# Substitutions in a minibinder against a Pseudanabaena nucleotidyltransferase

The target was a nucleotidyltransferase from Pseudanabaena.

Target sequence: MTDRPIDDFLQDILREIERIERFMADITSLQQFEQDEKTTYAVIRSLELIGEAVKKIPQSARIQNPEIPWKAIAGMRDILIHHYWDADLETVWDVTQHHLEPLKAIILKLLNTSD

Starting binder sequence: SEEIKRMFRRAGREAVKKLKKFKDPKAKEYVKDMEEAMKKPDKIFMYQFMDGLLAILLLPKQRGDPERQEVMRVARKYYRKLMSLIERLKQ

Structure prediction before any mutation:
Amino acid sequence: MTDRPIDDFLQDILREIERIERFMADITSLQQFEQDEKTTYAVIRSLELIGEAVKKIPQSARIQNPEIPWKAIAGMRDILIHHYWDADLETVWDVTQHHLEPLKAIILKLLNTSD
Amino acid sequence: SEEIKRMFRRAGREAVKKLKKFKDPKAKEYVKDMEEAMKKPDKIFMYQFMDGLLAILLLPKQRGDPERQEVMRVARKYYRKLMSLIERLKQ
């Protein structure tokens, strides 16, 4: 139920990762991703929300989980607000293919340590 | 393997040498982070170094800025190379 304030941010991150998984379910290549403007906008929006929420994760958790690109993920908020037309879609693709699953695993671990 | 970790350090030094030439202030900030990562044990180094490259690649492209474009091109090259090495280590 209501938990530590951090649990709200963890749940936000989890929700947005799962949205990206659904958005990307039928996309199997960078070329297909680049051609699907509606999906790219949706993914970029979710990544921005993830980036904002990740800033709330304590430094201690970040240090314990060095395989996550914390700086890059926290910086993703700029993708939507001022620069979504400037986003490098290959980089967005790389994030979805390589960096969200490890983050999801850590988010689930942190949620499971609540009382 | 130890050989892949050595390849990673060699490529990382090469990447920093090239990226340090640029005066882009945002890129310089992340390059300093990448340099600091090189001082750390291999596993932490590799992930923190990739964090810096990915952070550069997530900067706005600023298509009217040729230096930003070149920074992005160099960062992309080394991201691909180094990500391939990380994937080989997972096997």

All structures and effects on binding described here were computed, not measured, and may be mistaken.

## 1. P41D+M72F

In the starting binder, Pro41 lay in a loop with no lasting target contact, and Met72 of helix 4 grazed the target's Asp88. Predicted binding was essentially unchanged by their substitution, and the starting sequence remained the working design. Phe72 packed against Asp88 while Asp41 found no partner, suggesting that extra nonpolar contact with this carboxylate was worth little.

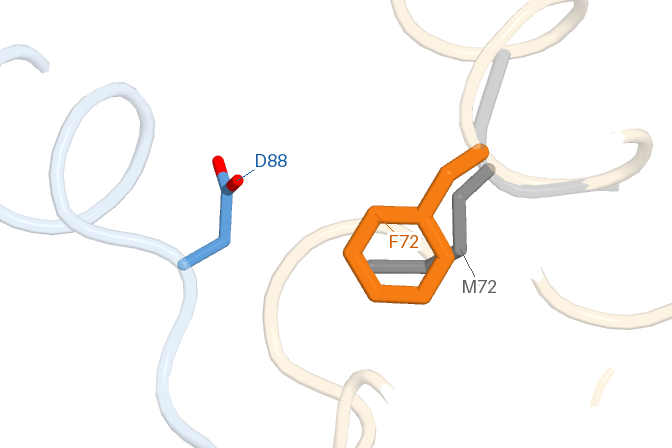
M72F beside target Asp88, with the old side chain in gray, the new one in orange and the target residue in blue. In every panel, a dashed line is a polar contact in that particular model; the discussion ignores those that don't recur across predictions.

## 2. D33A+L58F+R76Y

The binder's Asp33 (helix 2) paired with target Lys71, and its Leu58 (helix 3) rested on target Ala72, Met76 and Thr91. Its Arg76 (helix 4) formed salt bridges to target Asp88, Glu90 and Asp94 and a hydrogen bond to Thr91.

The modelled interface deteriorated sharply, and the variant was discarded. The binder shifted, Phe58 exchanged Thr91 for target His99, Ala33 only brushed Lys71, and Tyr76 disengaged. Both the loss of charge beside an acidic cluster and the added bulk at position 58 were plausible causes.

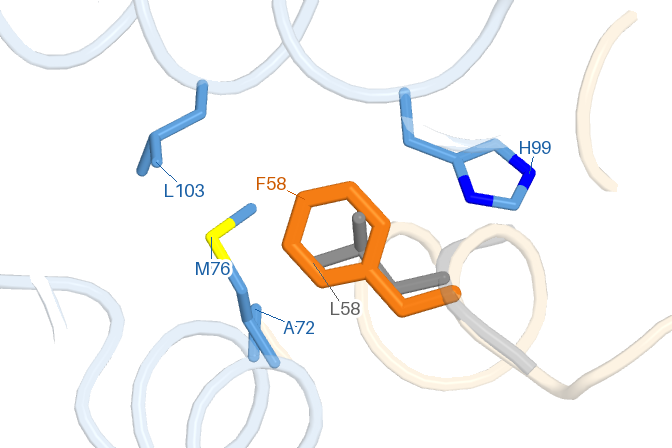
L58F near target Ala72, Met76, His99 and Leu103, with the old binder laid onto the new pose.

## 3. L54Q+P60S

Leu54 of binder helix 3 sat among the target's Pro69, Ala72, Val95 and His99, while Pro60, in the following loop, lay against target His83. The variant was predicted to bind far more weakly and was dropped. It could not be placed reliably on the target. Burying a polar amide in a largely nonpolar site was probably costly, although the loss of proline may also have loosened the loop.

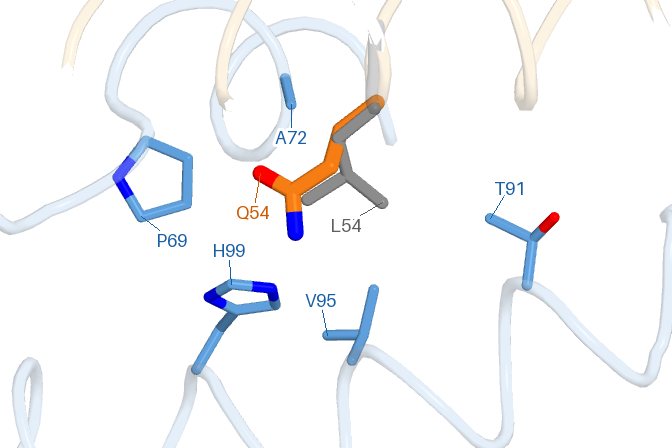
L54Q laid onto the earlier design's pose, among target Pro69, Ala72, Thr91, Val95 and His99.

## 4. Q62N+S84E

The binder's loop residue Gln62 made a backbone hydrogen bond to target Asp86, whereas Ser84 of helix 4 had no steady partner. The substitutions left the expected affinity about level and were not retained. Asn62 kept the bond, as suited an interaction made by the main chain, and Glu84 did not engage the target.

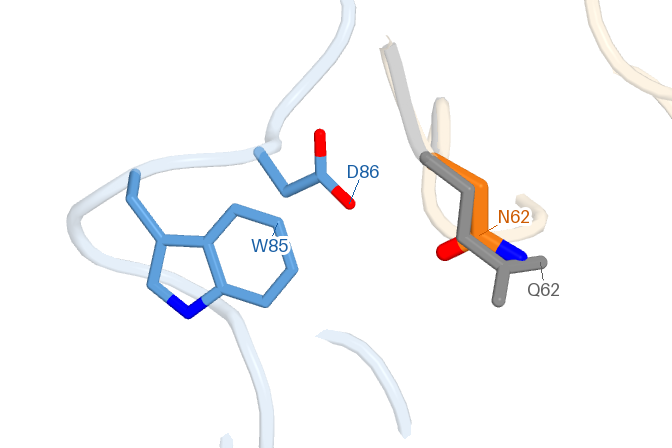
Q62N beside target Trp85 and Asp86.

## 5. D33S+R80Y

This step altered salt-bridging residues of the binder: Asp33, paired with target Lys71, and Arg80 of helix 4, paired with target Glu90. The modelled interface neither improved nor deteriorated, so the working design stood. Ser33 scarcely reached Lys71, and Tyr80 hydrogen-bonded to Glu90. Neither ion pair appeared essential, perhaps because water competes well for exposed charges.

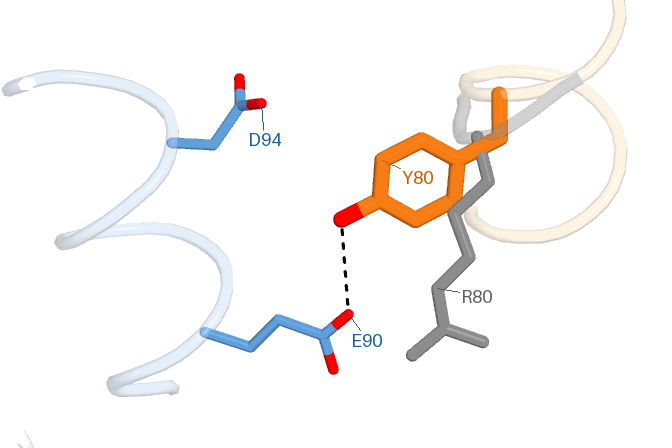
R80Y near target Glu90 and Asp94.

## 6. M50S+M83R

Met50 of binder helix 3 had no persistent target contact, and Met83 of helix 4 leaned on target His98. Predicted binding was stronger, and the variant became the working design.

Ser50 stayed out of contact, and Arg83 merely brushed target His99. Elsewhere, binder Ile44 met target Pro66, and target Asp94 gained a hydrogen bond from binder Tyr79 while losing its salt bridge with Arg76. The same rearrangements had brought no benefit in step 1, so the contacts did not explain the gain.

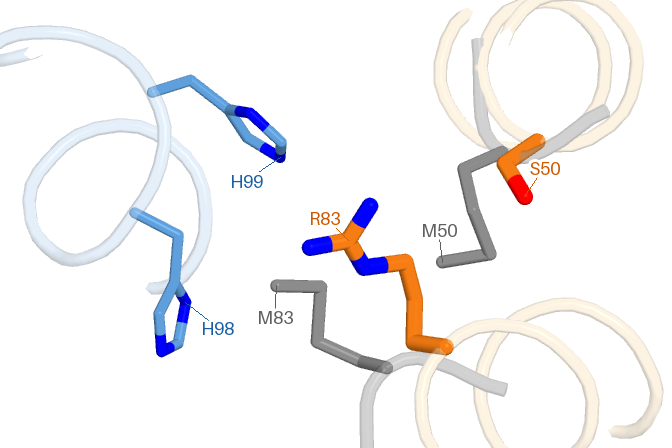
M83R and M50S, with target His98 and His99.

## 7. G52N+R63K+R80Y

On the binder, Gly52 of helix 3 had no steady contact, the loop residue Arg63 grazed target Trp85 and Asp86, and Arg80 still paired with target Glu90. Together the substitutions were expected to enhance affinity, and all were carried forward.

Asn52 packed against target Lys71 and hydrogen-bonded to it, Lys63 brushed Asp86, and Tyr80 hydrogen-bonded to Glu90. The binder's Arg83 now formed a salt bridge to target Asp94 and a hydrogen bond to His98. This wider polar network may have helped, but no single substitution could be credited.

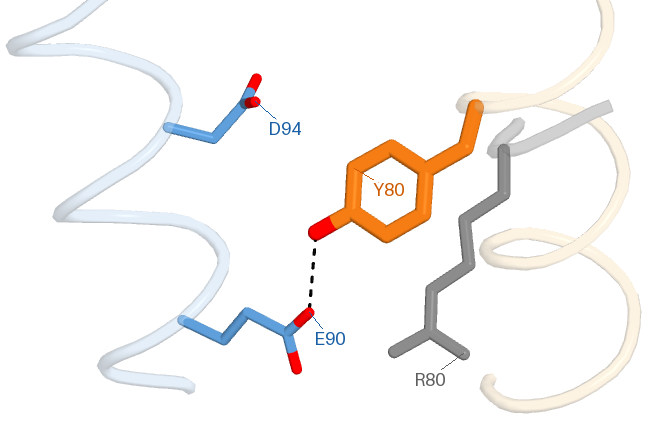
R80Y with target Glu90 and Asp94.

## 8. M38L+Q62G

Met38 of binder helix 2 made no lasting contact, and Gln62 held target Asp86 through its backbone. The variant was predicted to bind about as tightly as the working design and was not adopted. Leu38 remained uninvolved and Gly62 preserved the hydrogen bond, implying that position 62 needed no side chain.

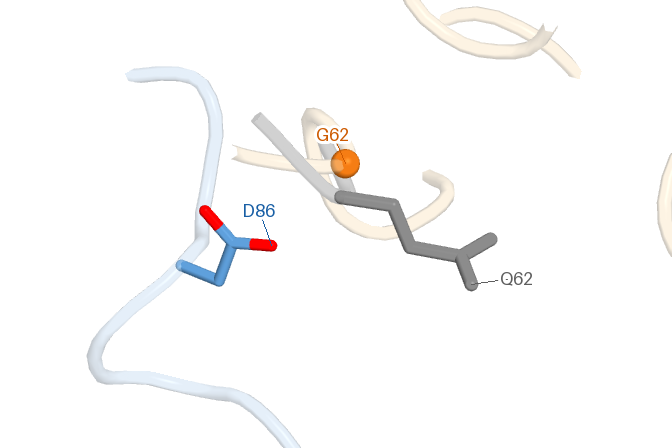
Q62G beside target Asp86.

## 9. Y47W+Q62S

Tyr47 of binder helix 3, which lay across target Pro66 and Glu67, was replaced along with Gln62, the partner of target Asp86. There was little change in predicted binding, and the working design was kept. Trp47 covered the same residues, and Ser62 retained the backbone bond. Either aromatic ring seemed adequate for this target loop.

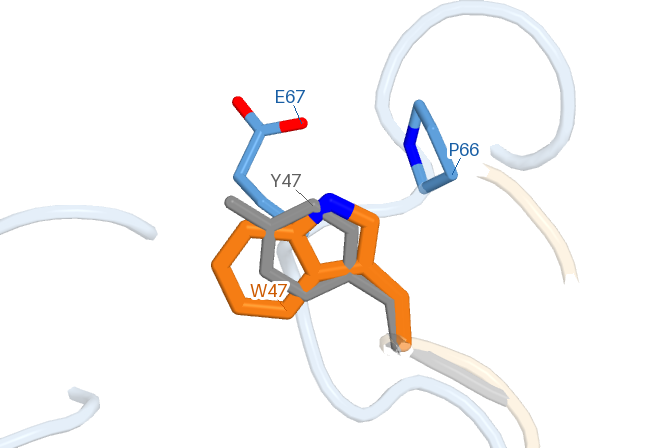
Y47W against target Pro66 and Glu67.

## 10. Y30S+M72E

Tyr30 of binder helix 2 rested against target Lys71, and Met72 lightly touched target Asp88. The substitutions were expected to reduce affinity and were rejected. Neither new residue held a contact, and the binder's loop lost part of its grip on target Asp86 and Ala87. Glu72 may have been repelled by Asp88, though removing the ring beside Lys71 could also have contributed.

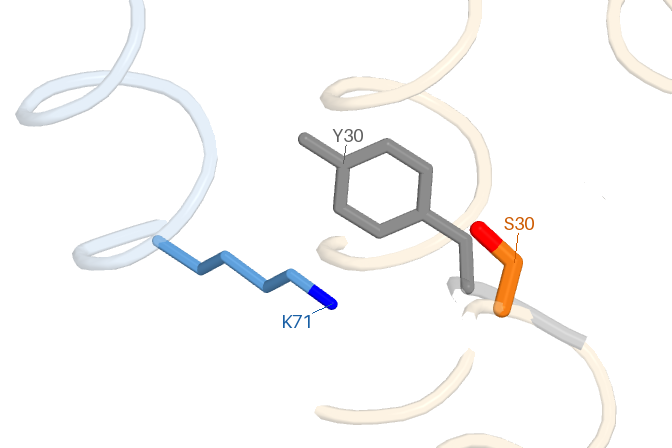
Y30S near target Lys71.

## 11. N52E+L58Q+P60Y

The binder's Asn52 hydrogen-bonded to target Lys71, its Leu58 lay on target Ala72, Met76 and Thr91, and its Pro60 touched target Ile79, His83 and Asp86. With all three replaced, the modelled interface deteriorated, and the variant was set aside.

Glu52 formed a salt bridge with Lys71, and Gln58 kept leucine's neighbours and added Ile79. Tyr60, however, lost contact, and binder residues 61 and 62 gave up backbone hydrogen bonds to Asp86. A disturbed loop, or an amide in nonpolar surroundings, probably outweighed any benefit from the new ion pair.

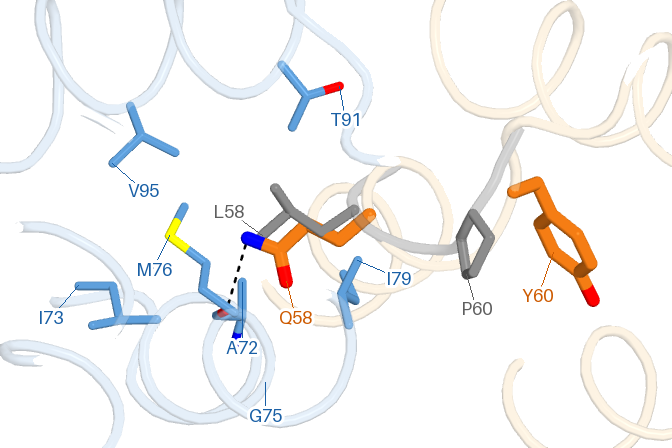
L58Q and P60Y, with target residues including Ala72, Met76, Ile79 and Thr91.

## 12. L58I+Y80L

Binder Leu58, on target Ala72, Met76 and Thr91, was exchanged for its isomer, and Tyr80 lost the hydroxyl that bonded to target Glu90. Expected affinity held steady, and neither substitution was kept. Ile58 packed against target Gly75, Met76 and Thr91, while Leu80 only skimmed target Asp94. Position 58 apparently accepted another aliphatic residue of equal size, and the tyrosine's hydrogen bond seemed dispensable.

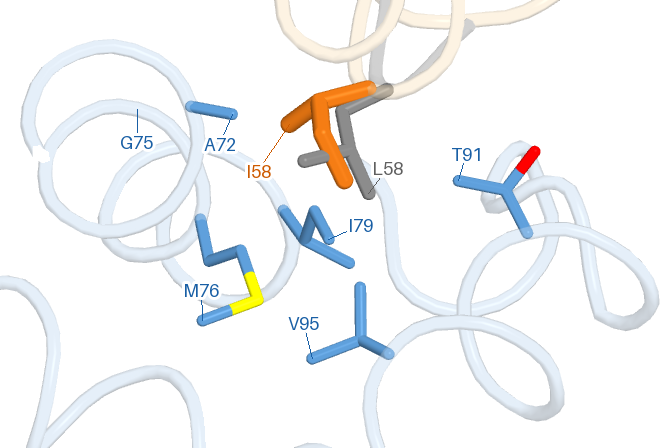
L58I among target Ala72, Gly75, Met76, Ile79, Thr91 and Val95.

## 13. K61M+K63V+Y79W

In the binder's loop, Lys61 lay along target Asp86, Ala87 and Asp88, with backbone hydrogen bonding to Asp86, which Lys63 also grazed. Tyr79 of helix 4 hydrogen-bonded to target Asp94 and His99. Predicted binding was much weaker, and the working design stayed as it was.

The binder moved: Met61 made a backbone hydrogen bond to target Thr91, Val63 met Glu90, and Trp79 settled on Pro102 and Ile106. Removing positive charges near an acidic loop, together with a bridging hydroxyl, may have erased the interactions that set the binder's register.

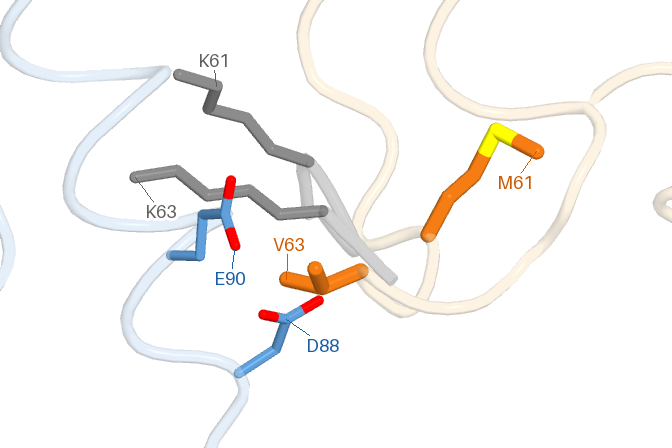
K61M and K63V near target Asp88 and Glu90, with the old binder laid onto the new pose.

## 14. A55L+L58Y

Ala55 and Leu58, about a turn apart on binder helix 3, both touched target Ala72, and Leu58 also reached Met76 and Thr91. Enlarging them was expected to reduce affinity greatly, and the variant was abandoned. No dependable arrangement of the complex emerged. The helix probably lay too close to the target to admit the added bulk, though either substitution could have been responsible.

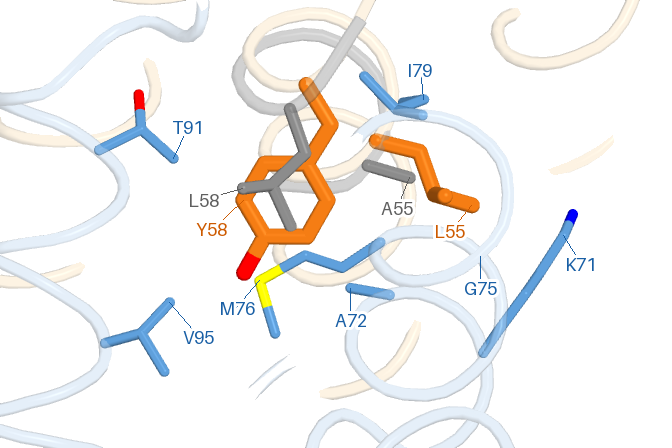
L58Y and A55L, with target residues including Lys71, Ala72, Met76 and Thr91.

## 15. Q62G+M72K

The binder's Gln62 still bonded through its backbone to target Asp86, and Met72 made only glancing contact with target Asp88. The modelled interface improved, and both substitutions entered the working design.

Gly62 kept the backbone bond, while Lys72 packed against Asp88 and formed a salt bridge with it. Since Q62G had been part of a neutral pair in step 8, lysine was the likelier source of the gain. Charge complementarity also fitted the other variants at position 72, where phenylalanine had accompanied no change and glutamate a loss.

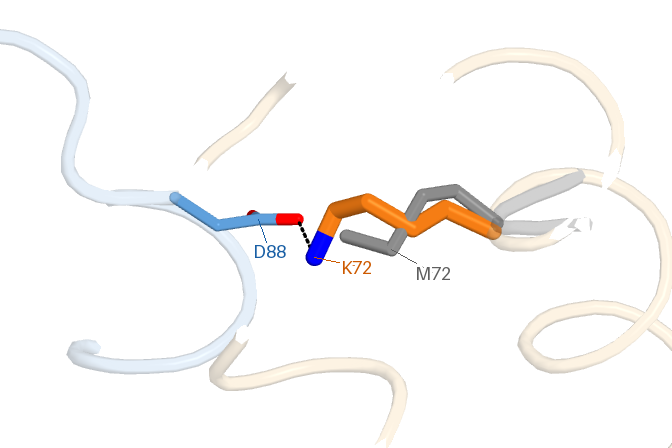
M72K beside target Asp88.

## 16. D51R+P60S

Asp51 of binder helix 3 packed against target Pro69 and Lys71 and hydrogen-bonded to the backbone of Trp70, Lys71 and Ala72. Binder Pro60 touched target His83 and Asp86. The variant was predicted to bind far more weakly and was not kept.

Its position on the target was too uncertain to assign contacts. Aspartate is well suited to capping the free backbone NH groups at the start of a helix, a role that arginine cannot fill. This was a likely cause, although P60S, also present in step 3, was never tested alone.

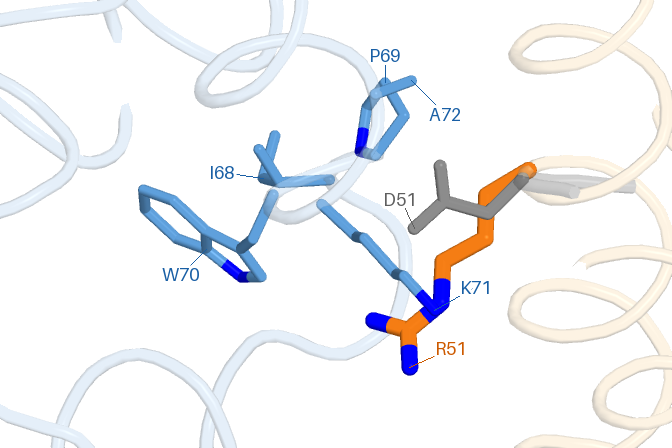
D51R with target Ile68, Pro69, Trp70, Lys71 and Ala72.

## 17. L54N+K72R+R76Y

Binder Leu54 occupied the site formed by target Pro69, Ala72, Val95 and His99. On helix 4, Lys72 paired with target Asp88, and Arg76 engaged Asp88, Glu90 and Thr91. A large deterioration of the modelled interface followed, leaving the working design in place. No trustworthy binding geometry was found. The polar residue at position 54 echoed step 3 and the tyrosine at 76 echoed step 2, making these more probable causes than the charge-preserving K72R.

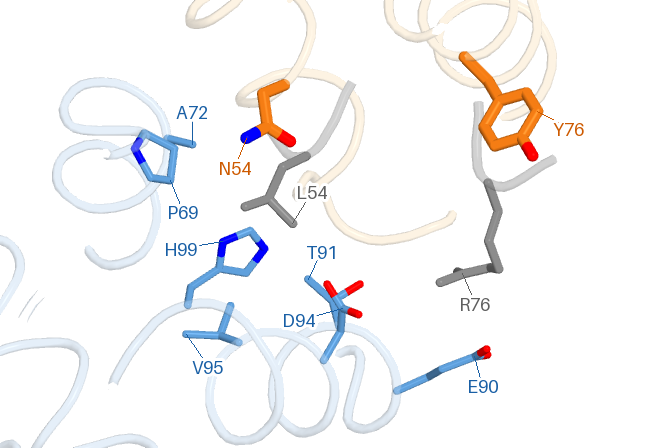
L54N and R76Y, with target residues including Pro69, Ala72, Glu90, Thr91 and Val95.

## 18. L54M+L59I+R76G

Binder Leu54, in its nonpolar site, and Arg76, at the acidic cluster, were replaced along with the loop residue Leu59, which grazed target Ile79 and Asp88. Predicted binding was far weaker, and the variant was discarded.

Met54 and Ile59 reproduced their predecessors' contacts, but Gly76 held none. Farther along helix 4, Tyr79, Tyr80 and Arg83 lost interactions with target Asp94, Glu90 and His98, respectively. This pattern pointed to R76G without isolating it: glycine removed the charge and may also have destabilized the helix.

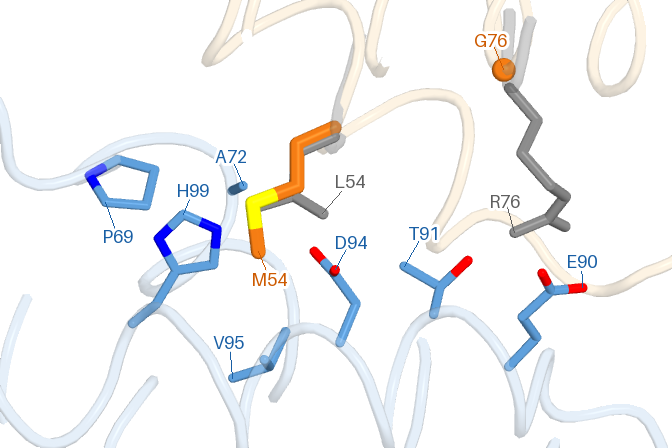
L54M and R76G, with target residues including Pro69, Ala72, Glu90, Asp94 and His99.

## 19. N52G+K63R

The binder's Asn52, hydrogen-bonded to target Lys71, and Lys63, whose backbone bonded to target Asp86, were returned to their starting identities. Expected affinity was much the same, and the reversions were not adopted. Gly52 lost Lys71, against which binder Asp33 now packed, and Arg63 kept the backbone bond while packing against Asp86. The asparagine's contact therefore seemed unnecessary in this background.

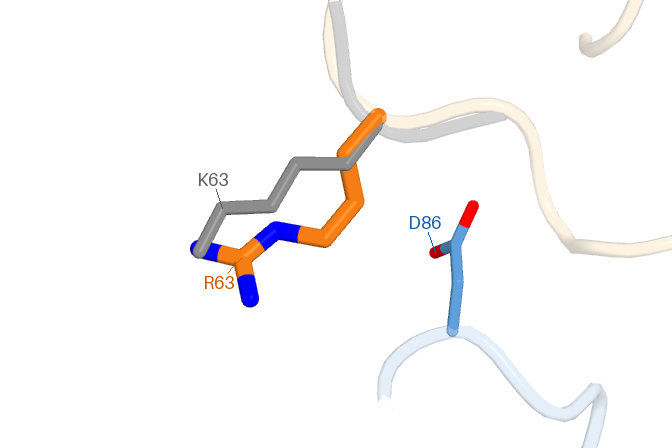
K63R beside target Asp86.

## The final design

The best design was that of step 15, which carried M50S+G52N+Q62G+R63K+M72K+R80Y+M83R and was predicted to bind far more tightly than the starting binder. Its interface was modelled with confidence.

Final sequence: SEEIKRMFRRAGREAVKKLKKFKDPKAKEYVKDMEEAMKKPDKIFMYQFSDNLLAILLLPKGKGDPERQEVKRVARKYYYKLRSLIERLKQ

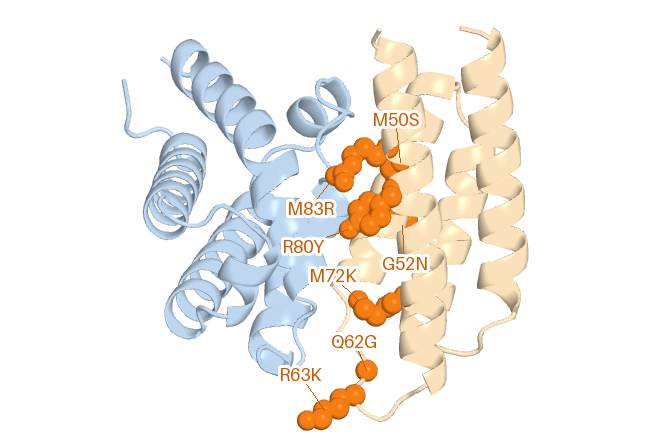
The final complex, with the target in pale blue, the binder in pale orange and the side chains that differ from the start as orange spheres.

## What the target wanted from a binder

On binder helix 3, the predictions favored Asp51 capping the target helix that began at Trp70, aliphatic residues of leucine's size at positions 54 and 58, and a small residue at 55. In the following loop they favored keeping Pro60 and Lys61, with the backbone bonded to target Asp86.

On helix 4, they favored positive side chains facing the target's Asp88, Glu90 and Asp94: Arg76 above all, Lys72 beside it and, less certainly, Arg83. The best design also kept Tyr79 bridging target Asp94 and His99. Binder positions 33, 47, 52, 62 and 80 tolerated some variation.

The changes to avoid, all inferred from combined substitutions, were polar residues at 54 or 58, added bulk at 55 or 58, charge reversal at 51, an acid at 72, and the loss of Arg76, Pro60, Lys61 or Tyr79.